# Nanobody replacements against a Rahnella inusitata fimbrial protein

Target, a fimbrial protein from Rahnella inusitata: MTFKKTATLLGCILSVLCTQSVMAADSTINITATIVASPCTVDTASKNLSINLGDIQASTLAAANVGSPWVNGTIKLTNCPSTTSQVVATFTGTADTNAAFAYKNTGTGSSAASVHVMDAAGSADLKNGATLTQTVTSGAAAIPFKVRVYTSKGSVTPGAISAAISVAFTYK

Starting nanobody, numbered sequentially along the chain: QVQLQESGGGLVQAGGSLRLSCVASGRLSSDTRMVWFRQAPGKERKFVAAIGSGNTYYAESVKGRFTISRDNAKNTVHLQMNSLKPEDTAVYYCHSFDMDTAAQYWGKGTQVTVSS

The two are predicted to dock like this:
């Protein structure tokens, strides 16, 4: 009778069953997300806002470190979700070589002129890289600003004045 | 400088109606948003309704019951409140938001009390 005694095989089977590998992970899945405040609607007129400074007499810009009269503008945002309490505006454009707080004139003929933008209160330059934070109230926000021609060198010659400024919004 | 004065508050039974008025003194810009807020005792001030240059906006809790309107000739905004509930009990504040300057002004408020 060829029955192997099971007692001798039990010792070997128990040794095989003691391989409780606490496995280190063979791979890792990294899951990230960012919860962000919901956007406002940029008012249609504010998406491509044009500020016309009108005609400026060259005599106004004859001296160094002077500017033309200020012209007001406002960026308007509406339909802000109730979960959005602030708007952060970031201004981007080409800085003027002679006045880094101003924007380069890309119009023809007036090489000594630049475009100066400030918040409406005149407390901060809205220069390239500047940020401005506004509180959302009643589902809306407004960013009033003012624009002028500025010259660090004076002796501005007649010609066209133009500058394009990009404004990007983030929300809090 | 703008000053705002609310009127038309009072005591009303549930299911009743009230009409609030807010008169602005001083100069308003052409793009001024007029707003009603309310504040219940021990709670934060909450948006009720707004009227801008062409649009009206309502809090979800008042849609279909409240109507905001504006008389530009009199510098007045109204809030018609129908089907009033005890939950509408609050001080109602008039607010102006000048969208051209970002200037904001607040009225002193008017009490609305809705009894069961």
């Amino acid at each position: 009778m060829t029955f192997k005694k099971t007692a001798t095989l039990l010792g070997c089977i128990l040794s095989v069953l003691c391989t409780q590998s606490v496995m280190a992970a063979d791979s890792t899945i990294n899951i990230t997300a960012t919860i962000v405040a919901s956007p406002c609607t940029v008012d249609t007129a504010s998406k491509n806002l044009s500020i016309n400074l009108g005609d400026i007499q060259a005599s106004t810009l004859a001296a160094a470190n002077v500017g033309s009269p200020w012209v007001n503008g406002t960026i308007k945002l509406t339909n802000c979700p109730s979960t959005t309490s602030q708007v952060v505006a970031t201004f981007t454009g080409t800085a003027d070589t002679n006045a880094a707080f101003a924007y380069k004139n890309t119009g023809t003929g007036s090489s000594a002129a630049s475009v100066h933008v400030m918040d409406a209160a005149g407390s901060a330059d809205l220069k390239n890289g500047a940020t401005l934070t506004q509180t959302v109230t009643s589902g809306a926000a407004a960013i009033p600003f003012k624009v002028r021609v500025y010259t660090s060198k004076g002796s501005v010659t007649p010609g066209a004045i133009s500058a394009a400024i990009s404004v990007a919004f983030t929300y809090k | 400088q703008v000053q705002l004065q609310e009127s038309g508050g009072g005591l009303v039974q549930a299911g009743g109606s009230l009409r609030l008025s807010c008169v602005a003194s001083g100069r308003l810009s052409s793009d001024t948003r007029m707003v009603w807020f309310r504040q219940a005792p021990g709670k934060e001030r909450k948006f009720v309704a707004a009227i801008g240059s062409g649009n009206t906006y309502y809090a979800e809790s008042v849609k279909g019951r409240f109507t905001i309107s504006r008389d530009n000739a009199k510098n007045t905004v109204h809030l018609q409140m129908n089907s009033l509930k005890p939950e509408d009990t609050a001080v109602y504040y008039c607010h102006s938001f000048d969208m051209d300057t970002a200037a904001q002004y607040w009225g002193k408020g008017t009490q609305v009390t809705v009894s069961s």

All structures and binding outcomes here are computed, and none has been measured.

## Candidate 1: Y57W

Carrying Y57W, the binder is predicted to attach to the target more firmly. In CDR2, Tyr57 only grazes the target's Asn79, whereas Trp57 forms a hydrogen bond with it. The larger ring system probably brings a donor within reach. The replacement is carried forward.

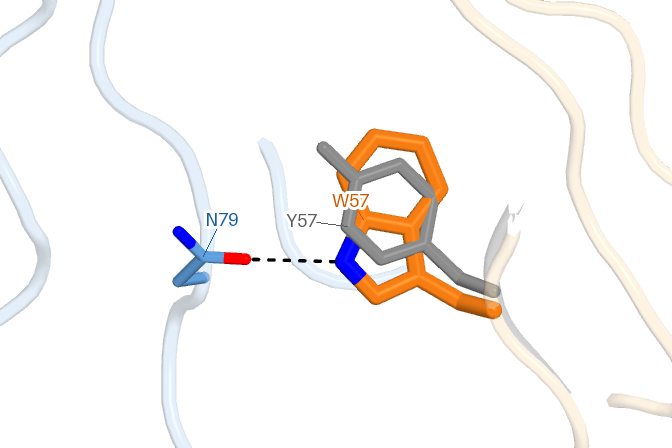
Y57W beside target Asn79, with the old side chain in gray, the new one in orange and the target in blue. Dashes in these pictures mark polar contacts in a single prediction; the description keeps to bonds found in a majority of the models.

## Candidate 2: R33I

What R33I produces is far weaker predicted binding. Arg33, in CDR1, hydrogen-bonds to the backbone and side chain of target Ser138 and rests against Ala140. The variant has no reliable modelled placement, perhaps because isoleucine cannot make those bonds and nothing in this design compensates. The running best keeps Arg33.

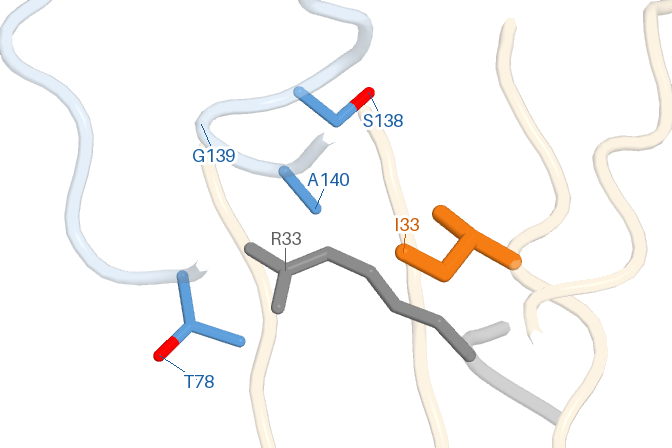
R33I near target Thr78, Ser138, Gly139 and Ala140.

## Candidate 3: V35S

The binder with V35S is predicted to outbind the running best. Val35 of CDR1 sits against target Ser138, while the smaller Ser35 only brushes it. Elsewhere, the binder's His95 gains a contact with target Thr137. A small polar side chain may let this hydroxyl-bearing target loop settle closer to CDR3. V35S joins Y57W in the running best.

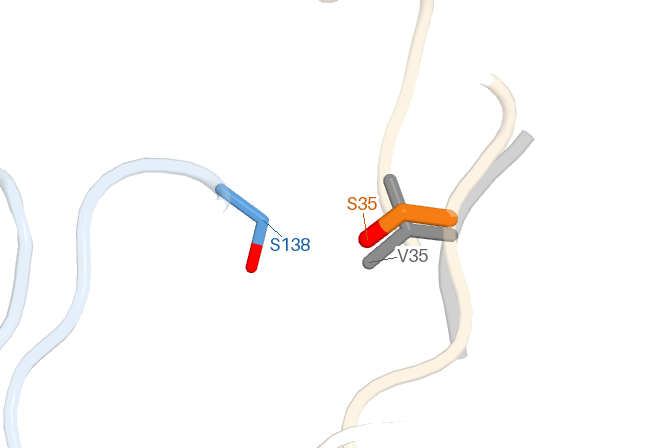
V35S beside target Ser138.

## Candidate 4: F97M

Carrying F97M, the modelled complex appears less stable than the running best. In CDR3, Phe97 lies against target Thr137, Ala140, Ala141 and Ala142, but Met97 retains only Ala140. A broad, rigid ring seems to cover these small side chains better than a flexible chain does. Phe97 stays.

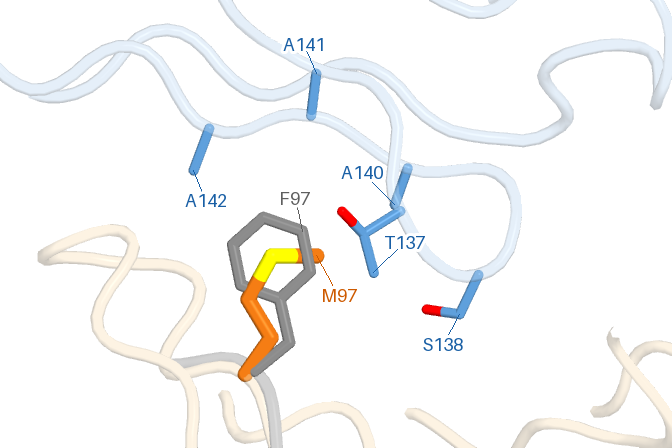
F97M with target Thr137, Ser138 and Ala140 to Ala142.

## Candidate 5: T101I

With T101I, the binder is expected to hold the target less firmly. This CDR3 position makes only glancing contact with target Pro144, whether it is threonine or isoleucine, so the contacts do not explain the loss. Thr101 is retained.

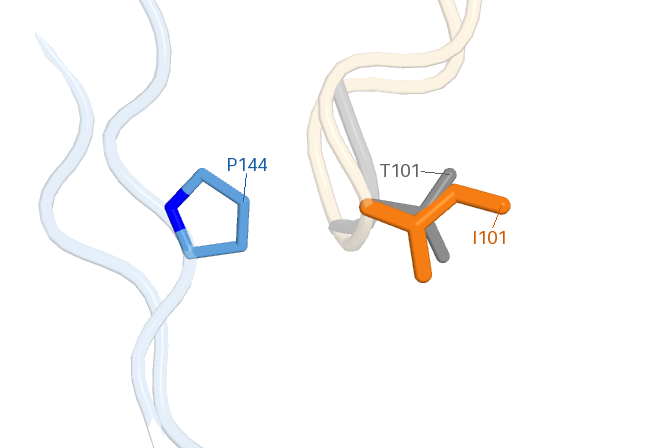
T101I beside target Pro144.

## Candidate 6: R33G

R33G produces much weaker computed binding. In the running best, Arg33 hydrogen-bonds to the backbone of target Ser138 and leans on Ala140. With glycine, no dependable binding arrangement emerges. Removing the side chain gives up those contacts and may also loosen CDR1. The replacement is dropped.

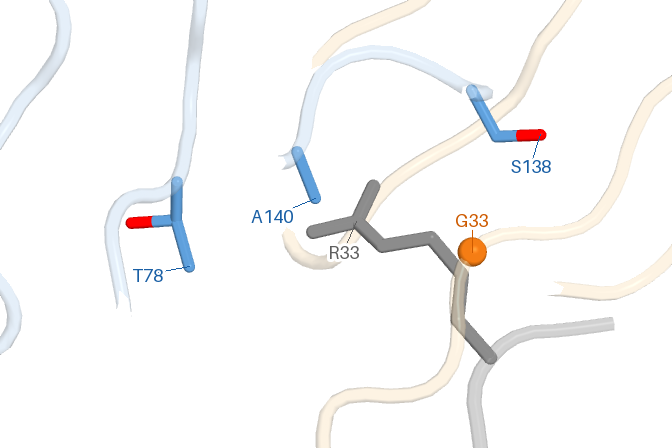
R33G near target Thr78, Ser138 and Ala140.

## Candidate 7: F97R

The binder with F97R is predicted to underperform the running best by a wide margin, and it cannot be placed on the target with confidence. Phe97 covers target Thr137 and the alanines from Ala140 to Ala142. That patch offers no negative charge to partner arginine, so burying one there is probably costly. Phe97 is kept.

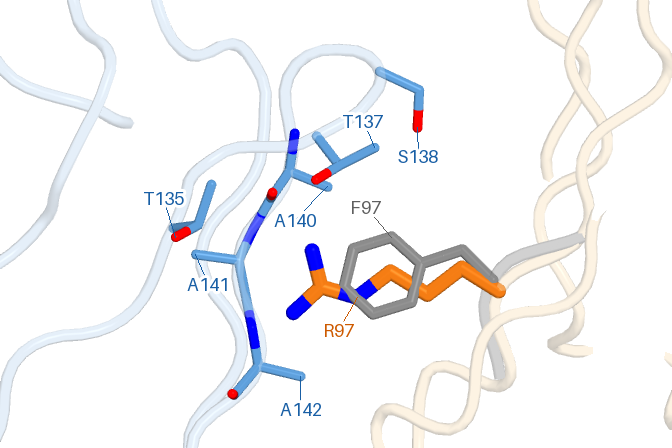
F97R laid onto the earlier design's pose, with target Thr135, Thr137, Ser138 and Ala140 to Ala142.

## Candidate 8: R33K

Carrying R33K, the predicted complex looks less stable than the running best. Lys33 preserves the positive charge and the hydrogen bond to the backbone of target Ser138, but it rests against Ser138 instead of Ala140. Charge and that bond are apparently not enough, which suggests that side-chain shape matters here. Lysine is not adopted.

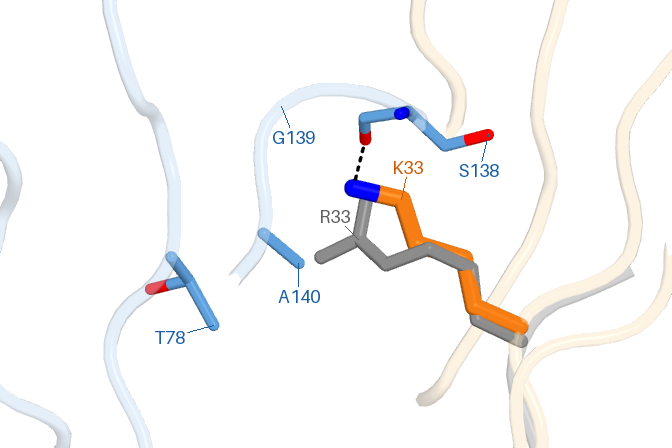
R33K near target Thr78, Ser138, Gly139 and Ala140.

## Candidate 9: A50H

Carrying A50H, the binder is predicted to attach far less firmly. Ala50 of CDR2 lightly touches target Ser138, and the histidine variant yields no trustworthy model of the complex. A ring in place of a methyl group probably crowds the space that the target loop occupies. Ala50 remains.

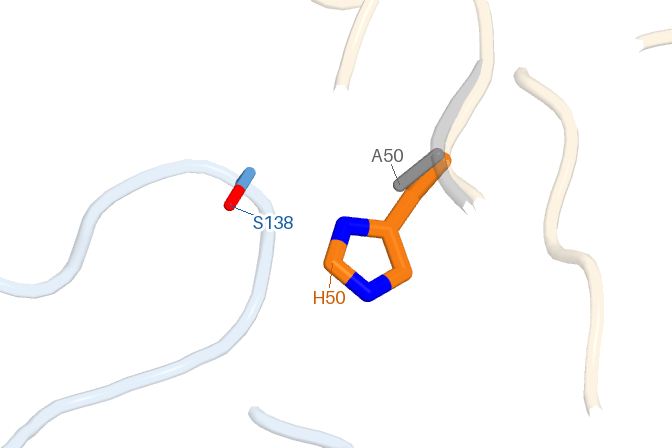
A50H laid onto the earlier design's pose, beside target Ser138.

## Candidate 10: D100T

What D100T produces is weaker predicted binding. Asp100, in CDR3, makes a backbone hydrogen bond to target Thr74 and a salt bridge with Lys76, both strand residues. Thr100 keeps the backbone bond but, being neutral, loses the salt bridge, which is the likely cost. The running best keeps Asp100.

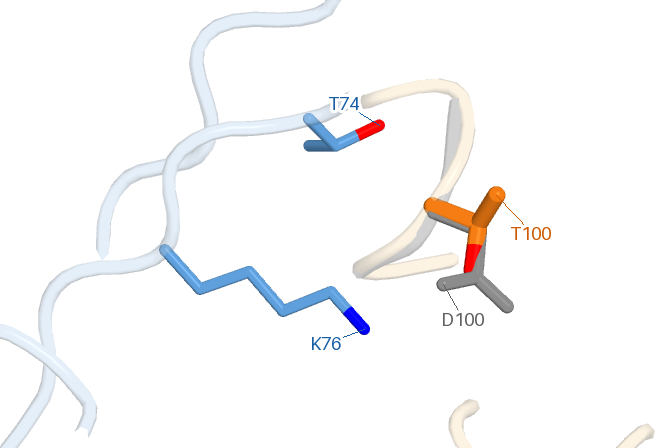
D100T with target Thr74 and Lys76.

## Candidate 11: R33I

The binder with R33I, now made alongside Ser35, is predicted to outbind the running best. Ile33 gives up arginine's hydrogen bond to the backbone of target Ser138 and only skims Ser138 and Ala140. The binder's Trp57 leaves target Asn79 and bonds to the Ser138 backbone instead. Binder Met99 gains contact with target Ala142, while framework Phe37 loses its contact with target Ser138.

This candidate differs from candidate 2 only by V35S, so the effect of isoleucine depends on position 35. Serine there may allow a rearrangement in which Trp57 takes over arginine's bonding role. R33I is carried forward with Y57W+V35S.

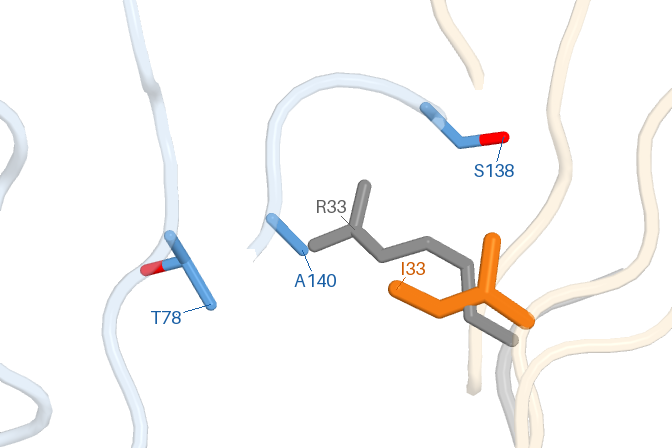
R33I near target Thr78, Ser138 and Ala140.

## Candidate 12: F97H

With F97H, the modelled complex appears far less stable than the running best. His97 only grazes target Thr137, Ala140, Ala141 and Ala142, all of which Phe97 contacts closely. Histidine is aromatic too, but it seems too small and polar for this largely nonpolar patch. Phe97 stays.

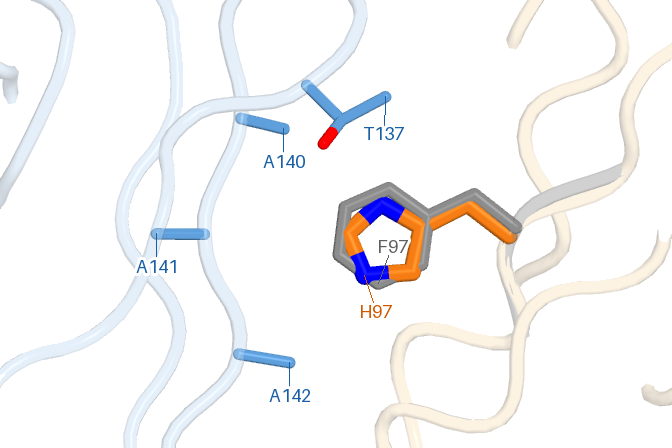
F97H with target Thr137 and Ala140 to Ala142.

## Candidate 13: H95T

Carrying H95T, the binder is expected to attach much less firmly. His95, at the start of CDR3, rests against target Thr137, and the threonine variant has no convincing docked position. The shorter side chain may fail to reach and support the target loop. His95 is retained.

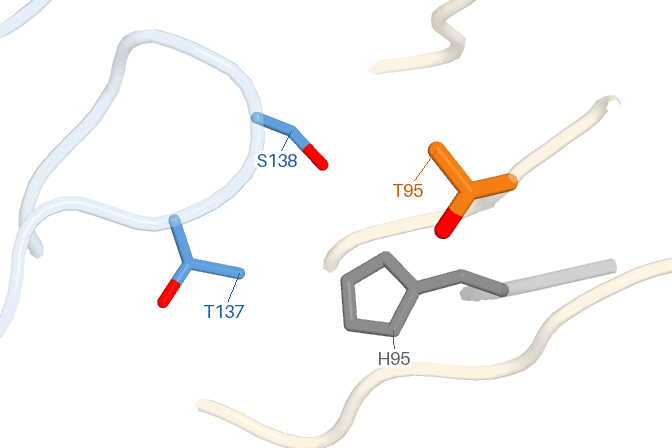
H95T near target Thr137 and Ser138.

## Candidate 14: S35E

S35E produces far weaker computed binding. In the running best, Ser35 now hydrogen-bonds to target Ser138. With glutamate, the binder's placement becomes uncertain. A long, charged side chain probably fits poorly where two serines meet, in keeping with serine also being preferred over the bulkier valine. Ser35 remains.

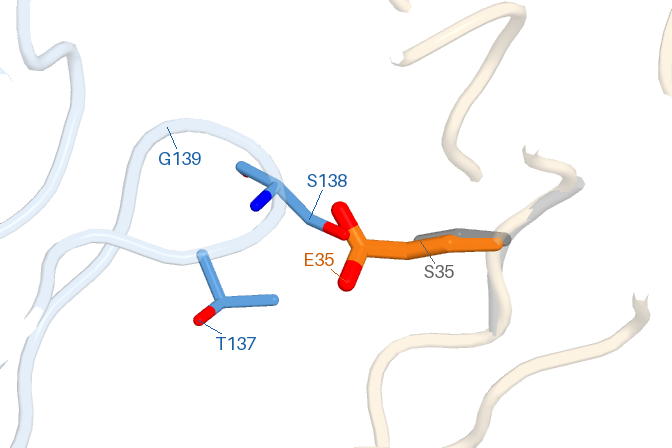
S35E laid onto the earlier design's pose, with target Thr137, Ser138 and Gly139.

## Candidate 15: H95F

The binder with H95F is predicted to fall far short of the running best. Phe95 still lies against target Thr137, as His95 does, but the binder's Phe97 loses its own contact with that residue. The larger, nonpolar ring may disturb its neighbour, although this shift alone hardly explains so large a drop. His95 is kept.

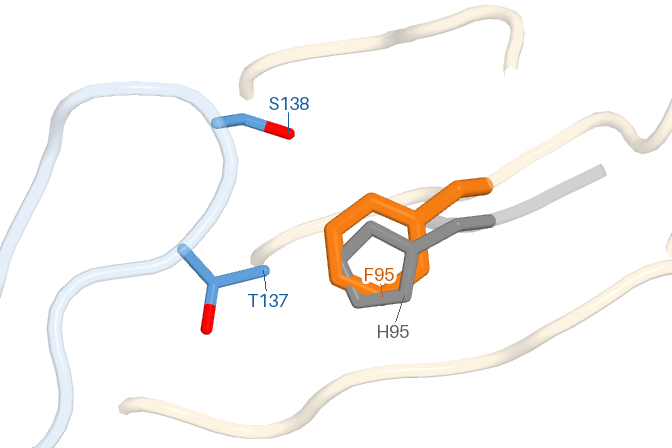
H95F near target Thr137 and Ser138.

## Candidate 16: Q104D

Carrying Q104D, the predicted complex appears much less stable than the running best. Gln104 of CDR3 sits against target Thr137, and the aspartate variant cannot be positioned reliably. Aspartate is shorter and charged, so it may both miss the contact and be costly to shield from water. Gln104 stays.

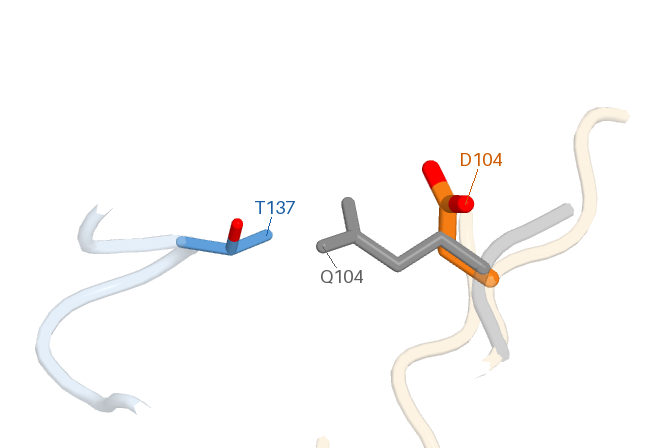
Q104D beside target Thr137.

## R33I+V35S+Y57W

The best design overall is candidate 11, which carries R33I+V35S+Y57W. It is predicted to bind far better than the starting nanobody, and its interface is modelled with confidence.

Final sequence: QVQLQESGGGLVQAGGSLRLSCVASGRLSSDTIMSWFRQAPGKERKFVAAIGSGNTWYAESVKGRFTISRDNAKNTVHLQMNSLKPEDTAVYYCHSFDMDTAAQYWGKGTQVTVSS

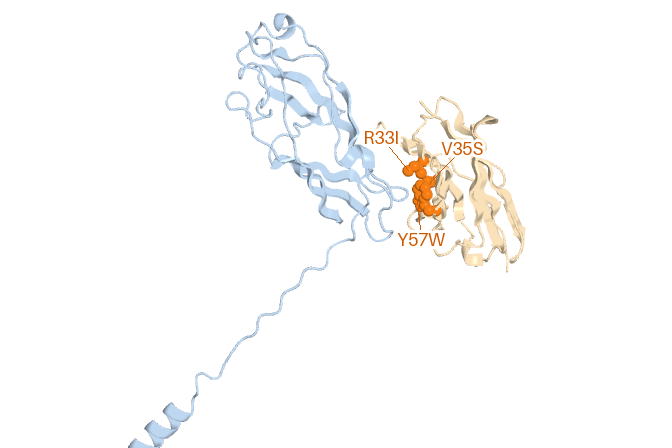
The whole final complex, with the target in pale blue, the binder in pale orange and the side chains of R33I+V35S+Y57W as orange spheres.

## What this target wants from a binder

The predictions favor a binder that fits closely around the target's Thr137 and Ser138 and covers the alanines that follow. Binder Phe97 spans Thr137 and those alanines, and methionine, histidine and arginine all do worse in its place. Binder His95 and Gln104 also support target Thr137, while Met99 and Ala102 extend the nonpolar contact over target Ala140, Ala142 and Pro144.

Around target Ser138, the models favor small binder residues, Ser35 and Ala50, with hydrogen bonds from Ser35 and Trp57 and packing from framework Phe47. Isoleucine at 33 is favored with Ser35 but strongly disfavored with Val35, so these positions are best chosen together. Target Lys76 pairs with the binder's acidic Asp31 and Asp100, of which only Asp100 is tested by replacement.

On the binder, the predictions argue against glutamate at 35, histidine at 50, glycine or lysine at 33, threonine or phenylalanine at 95, removing the charge at 100, isoleucine at 101 and aspartate at 104.